Mutations in a minibinder designed against a Natronolimnobius DUF371 protein

The starting design was a helical minibinder that lay with its second and third helices against strands and loops of a DUF371 domain-containing protein from Natronolimnobius. All structures and binding outcomes here came from a structure prediction model, and none was measured in an assay.

Target sequence: MHEVIHARGHEHVSAEHASTFEVTTDDYLTPAGDCILAIDADRAPTDFDPDFVDACQDETATITVELEANGYTDSVTGRGDPELEFTNERSAVGRTSEYVDDRTIMLEAEFAAEGFDRDLVAALADGADVTVTITVE

Starting binder sequence: GIIEAIRRVERRPSNRKFLKDLLEALEDGEIRGSPESTKEQIRAFGKRERRKGSANLPDRLAVVRALLRAESEEEVKEARRILREYLAR

In silico complex, binder last:
């Protein structure tokens, strides 16, 4: 099962955050947002299919987030959790920790923003269109 | 105040995860760089903690209330610093 978000990068994308990464519907990004990989997302967690959400709400579920921009692709894997809410209207956040809020879509991610491929990050910093694919197994 | 409320909670090892989660909520609020964003995150965090129903809930909610009543960004910054020091131990 999967969900797709279409978004874009921004000149302030740095992808230096050690514990989170984020895709947001916001149309702006400042240098403070070092977890934010993509802006102008066309969807937020509240827009996801209920069957996809149900599958993610399981601690044994494997969740993978893949970004593709300008021919570069990278992905990160983490787990689901019964406490994931999928109610936020603004942002999707992957975390290396076990903290859950209404933006959180994956826990215990293998890496956060800082772990993404630097060629991909450079494409995002150039403002490239990005396709975000979230898969649950 | 905030500091005293945090120190009461950190005396019990069972509160370590609560304090770790609290720091994450405070840092999430910082990403947008506004005091209102920080208070929104703290409010949502407190609501989630209330739903969990821990025996430690009164002391945990005292921390949340103290952070919501903070009158300056400096008080919240000091709270983050203390949490980071505690969690590094």

On the binder's second helix, Glu24 and Asp28 faced target Arg95, while Arg32 reached target Glu22 and Asp26. Binder Asp21 and, from the third helix, Phe45 and Arg48 gathered around target Tyr99. Each trial was compared with the template, meaning the best design up to that point.

Trial 1 changed binder glutamate 24 to proline. The glutamate had formed a salt bridge with target Arg95, hydrogen-bonded to Ser97 and rested against Tyr99. Predicted binding was much weaker, and the model could not place the binder reliably. Proline removes the charge and lacks a backbone amide hydrogen, so it probably disturbed the helix as well.

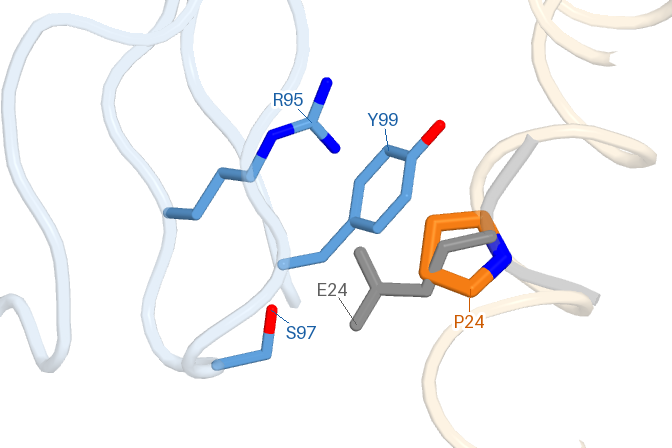
Glutamate 24 to proline near target Arg95, Ser97 and Tyr99, with the old side chain gray, the new one orange and target residues blue. Only one of the repeated predictions is pictured each time, with dashes for its possible hydrogen bonds; a bond that most other predictions lack is treated as absent in the text.

Trial 2 mutated binder arginine 32 to histidine. The arginine had paired with target Glu22 and Asp26 and hydrogen-bonded to Thr24 and Ser91, despite lying close to Arg90 and Arg103. The variant underperformed in silico, and its binding position was uncertain. Histidine, shorter and mostly neutral, presumably could not satisfy the acidic pair.

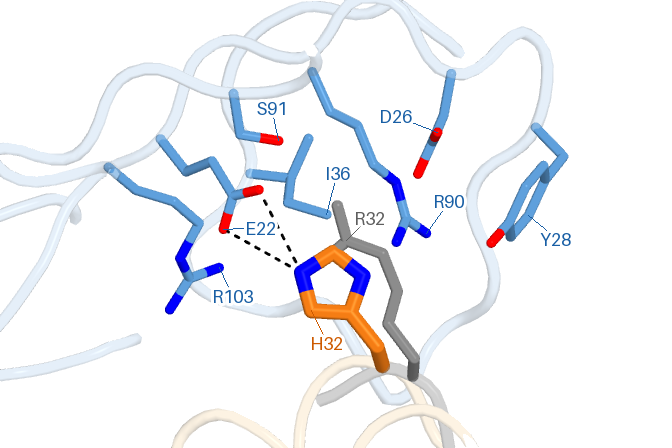
Arginine 32 to histidine, with target Glu22, Asp26, Arg90, Ser91 and Arg103.

Trial 3 took binder glutamate 30, a second-helix residue with no stable target contact, to arginine. The modelled interface improved greatly. Arg30 formed a salt bridge with target Asp34; binder Glu27 and Ile31 also engaged target His17, and Ile31 gained a backbone hydrogen bond to target Gly33. Reversing the charge beside an acidic loop probably helped seat this end of the helix. The variant became the template.

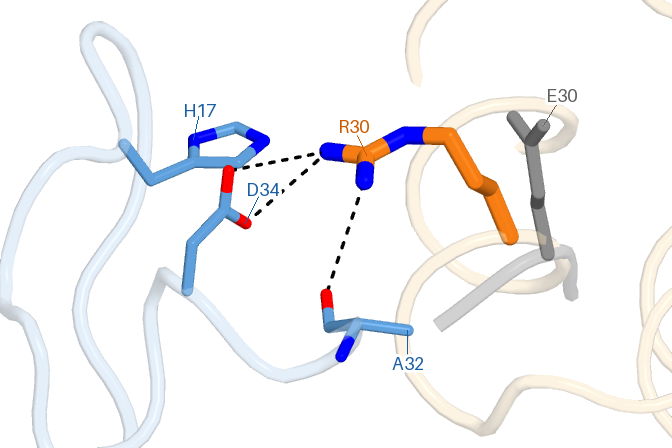
Glutamate 30 to arginine, with target His17, Ala32 and Asp34.

In trial 4, binder glutamate 24, still touching target Arg95, Ser97 and Tyr99, became lysine. The design was far less likely to bind, by the model, which found no dependable arrangement of the chains. A positive side chain facing Arg95 would be expected to replace attraction with repulsion.

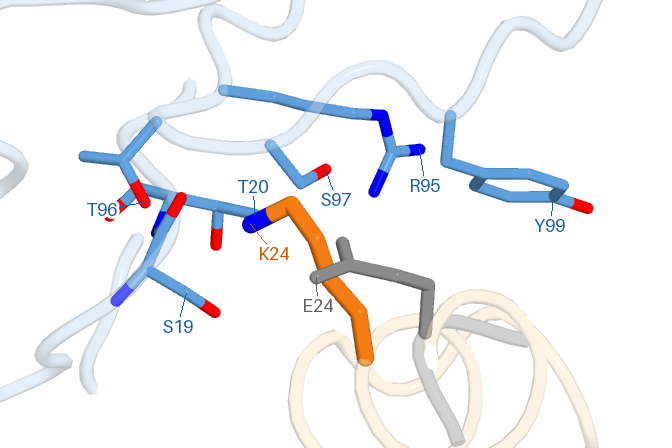
Glutamate 24 to lysine, with the variant laid onto the template's pose near target Arg95, Ser97 and Tyr99.

Trial 5 changed the same glutamate 24 to glutamine, exchanging the carboxylate that met target Arg95 and Ser97 for an amide. The modelled interface deteriorated sharply. Gln24 retained only the contact with target Tyr99, and binder Arg48 lost a salt bridge to target Glu85. Because glutamine is nearly the same size as glutamate, the result suggested that the charge mattered.

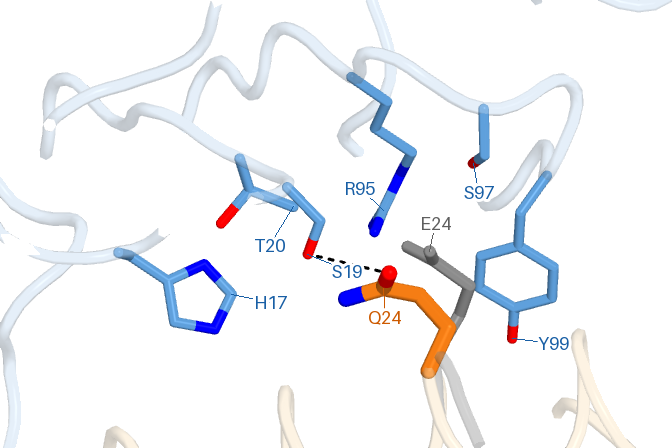
Glutamate 24 to glutamine, with target Arg95, Ser97 and Tyr99.

Trial 6 mutated binder aspartate 28 to glutamine. The aspartate had formed salt bridges with target Arg95 and Arg103, close to the similarly charged Asp101. The mutation was predicted to diminish binding severely, and no reliable complex emerged. Losing the arginine pairings apparently outweighed any relief from Asp101, although the added length may also have contributed.

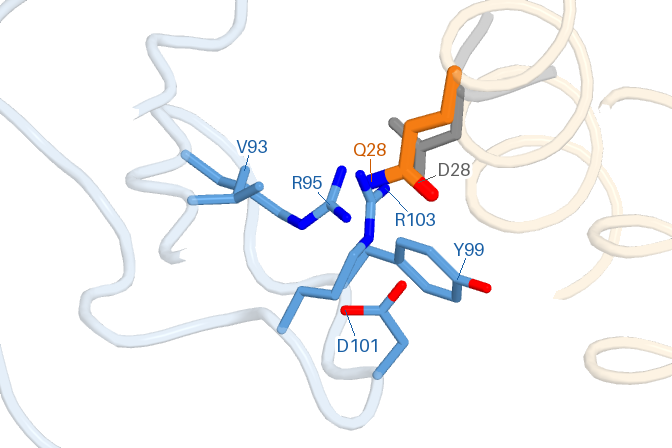
Aspartate 28 to glutamine, with the variant laid onto the template's pose near target Arg95, Asp101 and Arg103.

Trial 7 changed binder glutamine 41, which grazed target Asp101 and Arg103 from the third helix, to aspartate. Predicted binding was much weaker. Asp41 only brushed Arg103, and binder Glu27 lost its hydrogen bond to target His17. These small shifts hardly explained the drop, though an extra negative charge near target Asp101 may have been unfavorable.

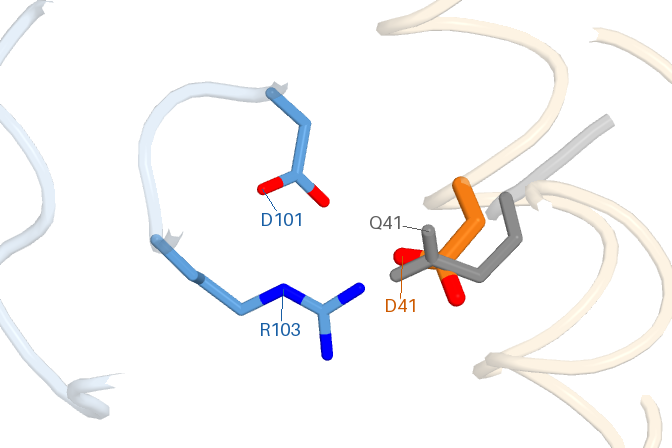
Glutamine 41 to aspartate, with target Asp101 and Arg103.

Trial 8 shortened binder glutamate 24, the partner of target Arg95, Ser97 and Tyr99, to aspartate. This variant underperformed in silico. Asp24 kept those contacts and added a hydrogen bond to target Ser19, while binder Lys17, Lys20 and Asp21 engaged target Ser97 or Glu98. Farther along, however, binder Asp28 stopped packing against target Arg103, and binder Ile31 lost its hold on target Gly33 and Ile36. The shorter acid may have drawn one end of the helix inward at the other's expense.

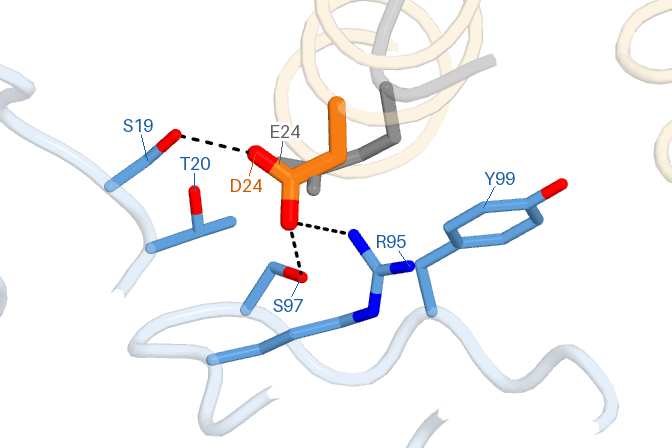
Glutamate 24 to aspartate, with target Ser19, Arg95, Ser97 and Tyr99.

Trial 9 changed binder arginine 32 to tyrosine. In this template the arginine bridged to target Glu22 and Asp26, hydrogen-bonded to Ser91 and lay against Arg90. The modelled interface deteriorated markedly. Tyr32 hydrogen-bonded to target Glu22 and Arg103 and leaned on Arg90 and Arg103, but the salt bridges were gone. As with histidine, a ring seemed a poor substitute for a long, positive side chain.

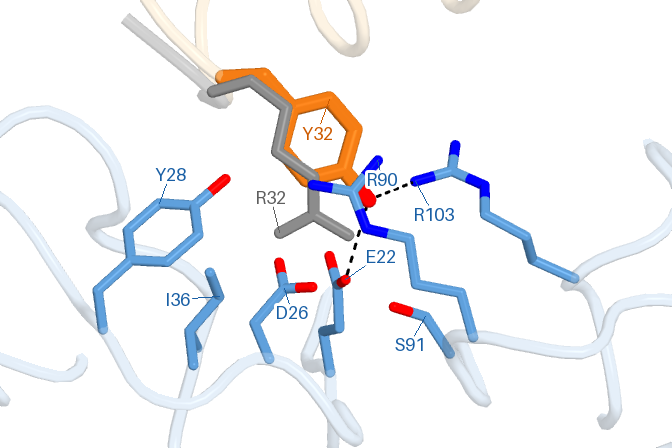
Arginine 32 to tyrosine, with target Glu22, Asp26, Arg90, Ser91 and Arg103.

Trial 10 mutated binder isoleucine 31 to alanine. The isoleucine had nestled against target His17, Gly33, Cys35 and Ile36, with a backbone hydrogen bond to Gly33. The mutation was predicted to boost binding. Ala31 kept only the backbone bond, while binder Arg32 gained a hydrogen bond to target Thr24 and contact with Tyr28. A smaller, helix-favoring residue may have let its neighbor settle more closely. Ala31 joined Arg30 in the template.

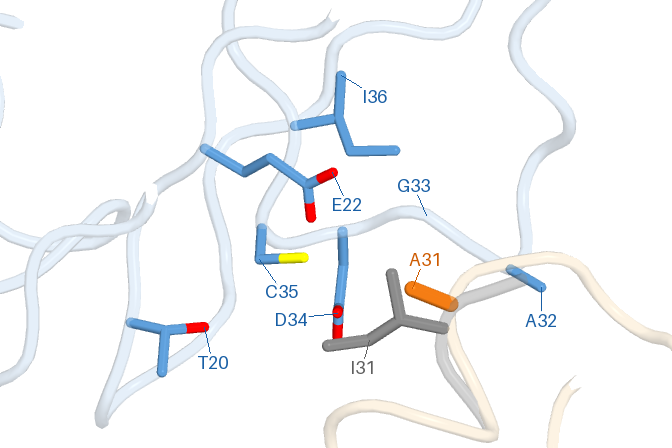
Isoleucine 31 to alanine, with the target loop from Ala32 to Ile36.

Trial 11 changed binder glutamine 41, at the fringe of target Asp101 and Arg103, to alanine. Predicted binding was essentially unchanged, and the template was kept. Ala41 made no lasting contact, and binder Arg32 traded target Thr24 and Tyr28 for Arg90. Glutamine thus appeared dispensable, implying that the earlier penalty came from introducing aspartate.

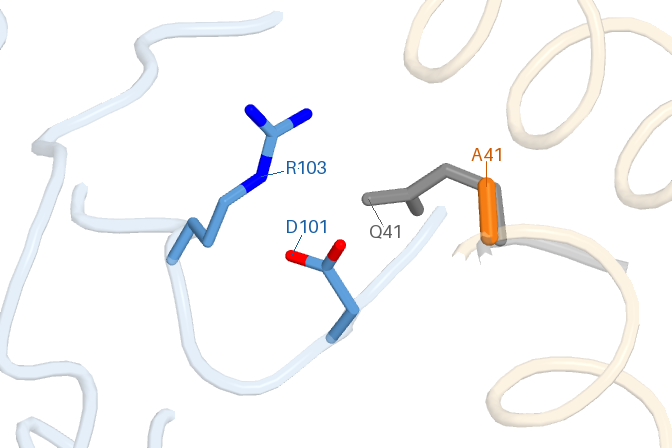
Glutamine 41 to alanine, with target Asp101 and Arg103.

Trial 12 took binder alanine 31, whose backbone bonded to target Gly33, to glycine. By the model, binding became far less likely. Gly31 lost that bond, the salt bridges from binder Glu24 to target Arg95 and binder Arg30 to target Asp34 disappeared, and binder Asp28 no longer packed against target Arg103. A new pairing of binder Arg51 with target Glu85 did not compensate. Glycine's flexibility probably loosened the end of the helix.

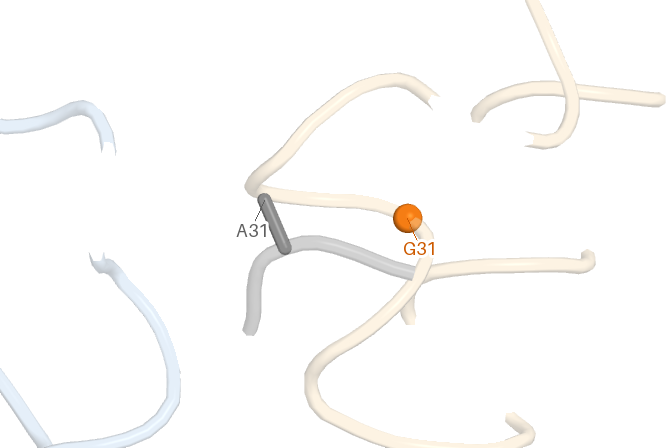
Alanine 31 to glycine, with the earlier binder laid onto the new pose and no target residue close enough to draw.

Trial 13 mutated binder arginine 51, which only skimmed target Glu85 from the third helix, to glutamate. The variant performed about equally in silico and was not adopted. Glu51 had no persistent target contact, suggesting that this position was too peripheral for its charge to matter.

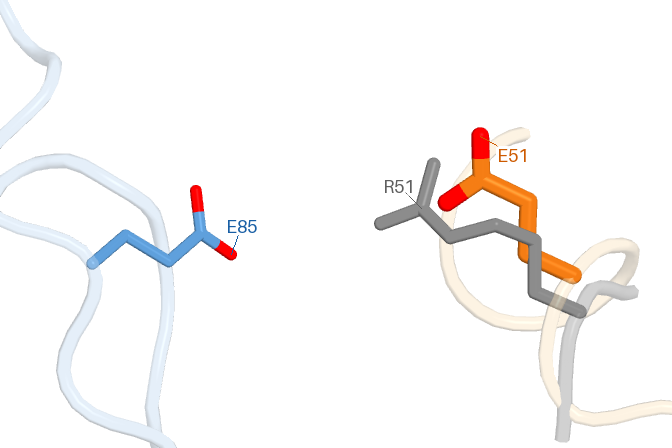
Arginine 51 to glutamate, with target Glu85.

Trial 14 changed binder alanine 25, in slight contact with target Tyr99, to leucine. Predicted binding was far weaker, and the binder could not be positioned with confidence. Leucine may have been too bulky between the second helix and the tyrosine.

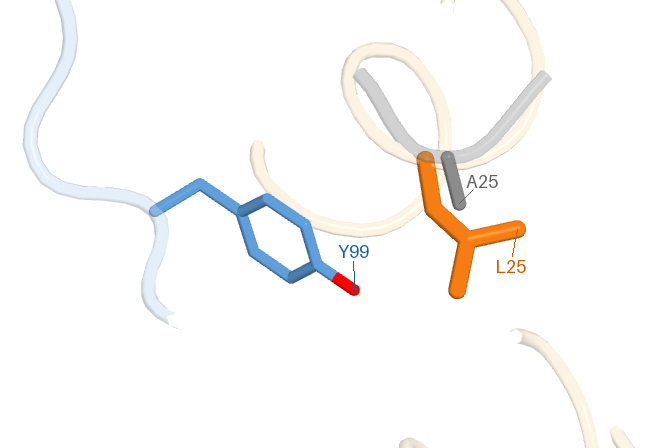
Alanine 25 to leucine, with target Tyr99.

Trial 15 mutated binder proline 35, which began the third helix and had no regular target contact, to leucine. The modelled interface improved, and Leu35 was carried into the template. The leucine also stayed clear of the target, so contacts did not explain the gain; an effect on the binder's own conformation was possible.

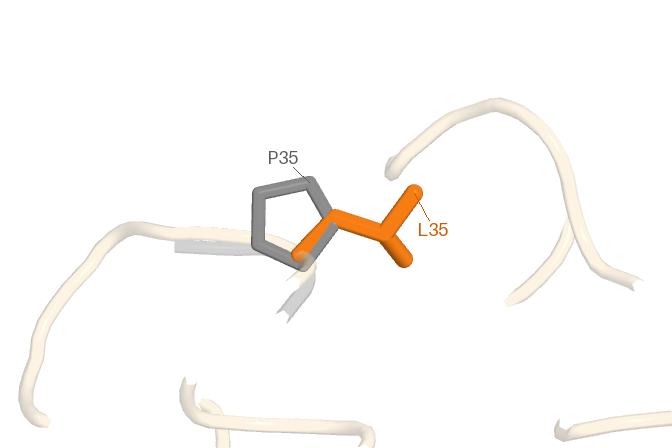
Proline 35 to leucine, with no target residue close enough to draw.

Trial 16 revisited glutamate 24 to aspartate in the updated binder, where the glutamate still met target Arg95, Ser97 and Tyr99. Predicted binding barely changed, and the template stood. Asp24 kept Ser97 and Tyr99 but lost the Arg95 salt bridge, while binder Arg51 paired with target Glu85. The cost of shortening this acid therefore seemed to depend on the surrounding sequence. Its direct salt bridge was not indispensable here, though the negative charge may still have suited the site.

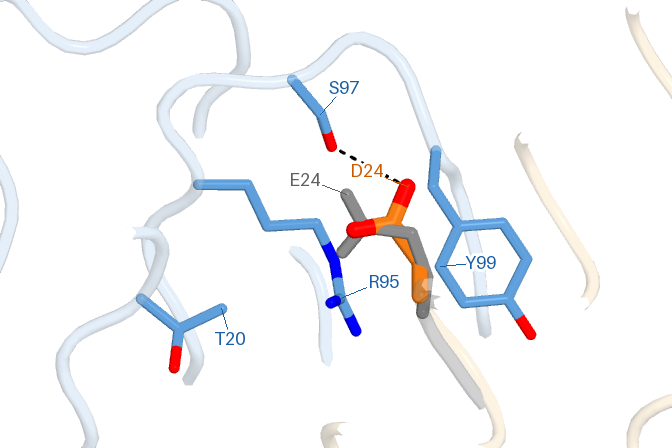
Glutamate 24 to aspartate in the updated template, with target Arg95, Ser97 and Tyr99.

The best design overall came from trial 15 and combined glutamate 30 to arginine, isoleucine 31 to alanine and proline 35 to leucine. It far outperformed the starting design in silico, and its interface was predicted with confidence.

Final binder sequence: GIIEAIRRVERRPSNRKFLKDLLEALEDGRARGSLESTKEQIRAFGKRERRKGSANLPDRLAVVRALLRAESEEEVKEARRILREYLAR

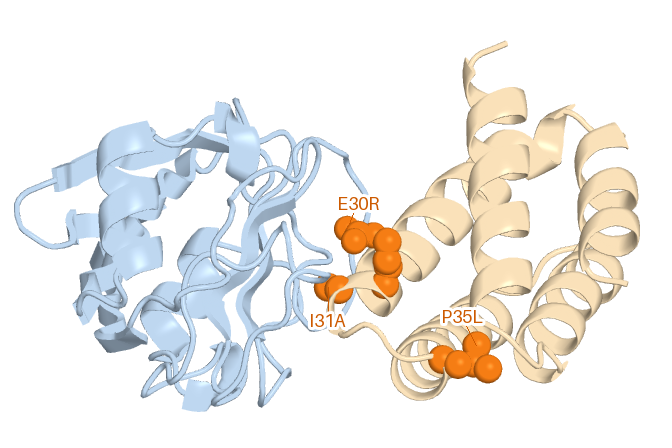
The final complex, with the target pale blue, the binder pale orange and side chains differing from the start as orange spheres.

The predictions favored a second helix whose charges complemented the target's: acids at binder positions 24, preferably glutamate, and 28, facing target Arg95 and Arg103; arginine at 30 for target Asp34; and arginine at 32 for target Glu22 and Asp26. Alanine was preferred at binder position 31, beside target Gly33, and at 25, beside target Tyr99, while leucine at 35 helped for unclear reasons. Binder Asp21, Glu27, Phe45 and Arg48 also contributed contacts but were not tested, and positions 41 and 51 tolerated alanine and glutamate, respectively. The model disfavored removing the negative charge at binder position 24 or 28, rings at 32, glycine at 31, bulk at 25 and aspartate at 41.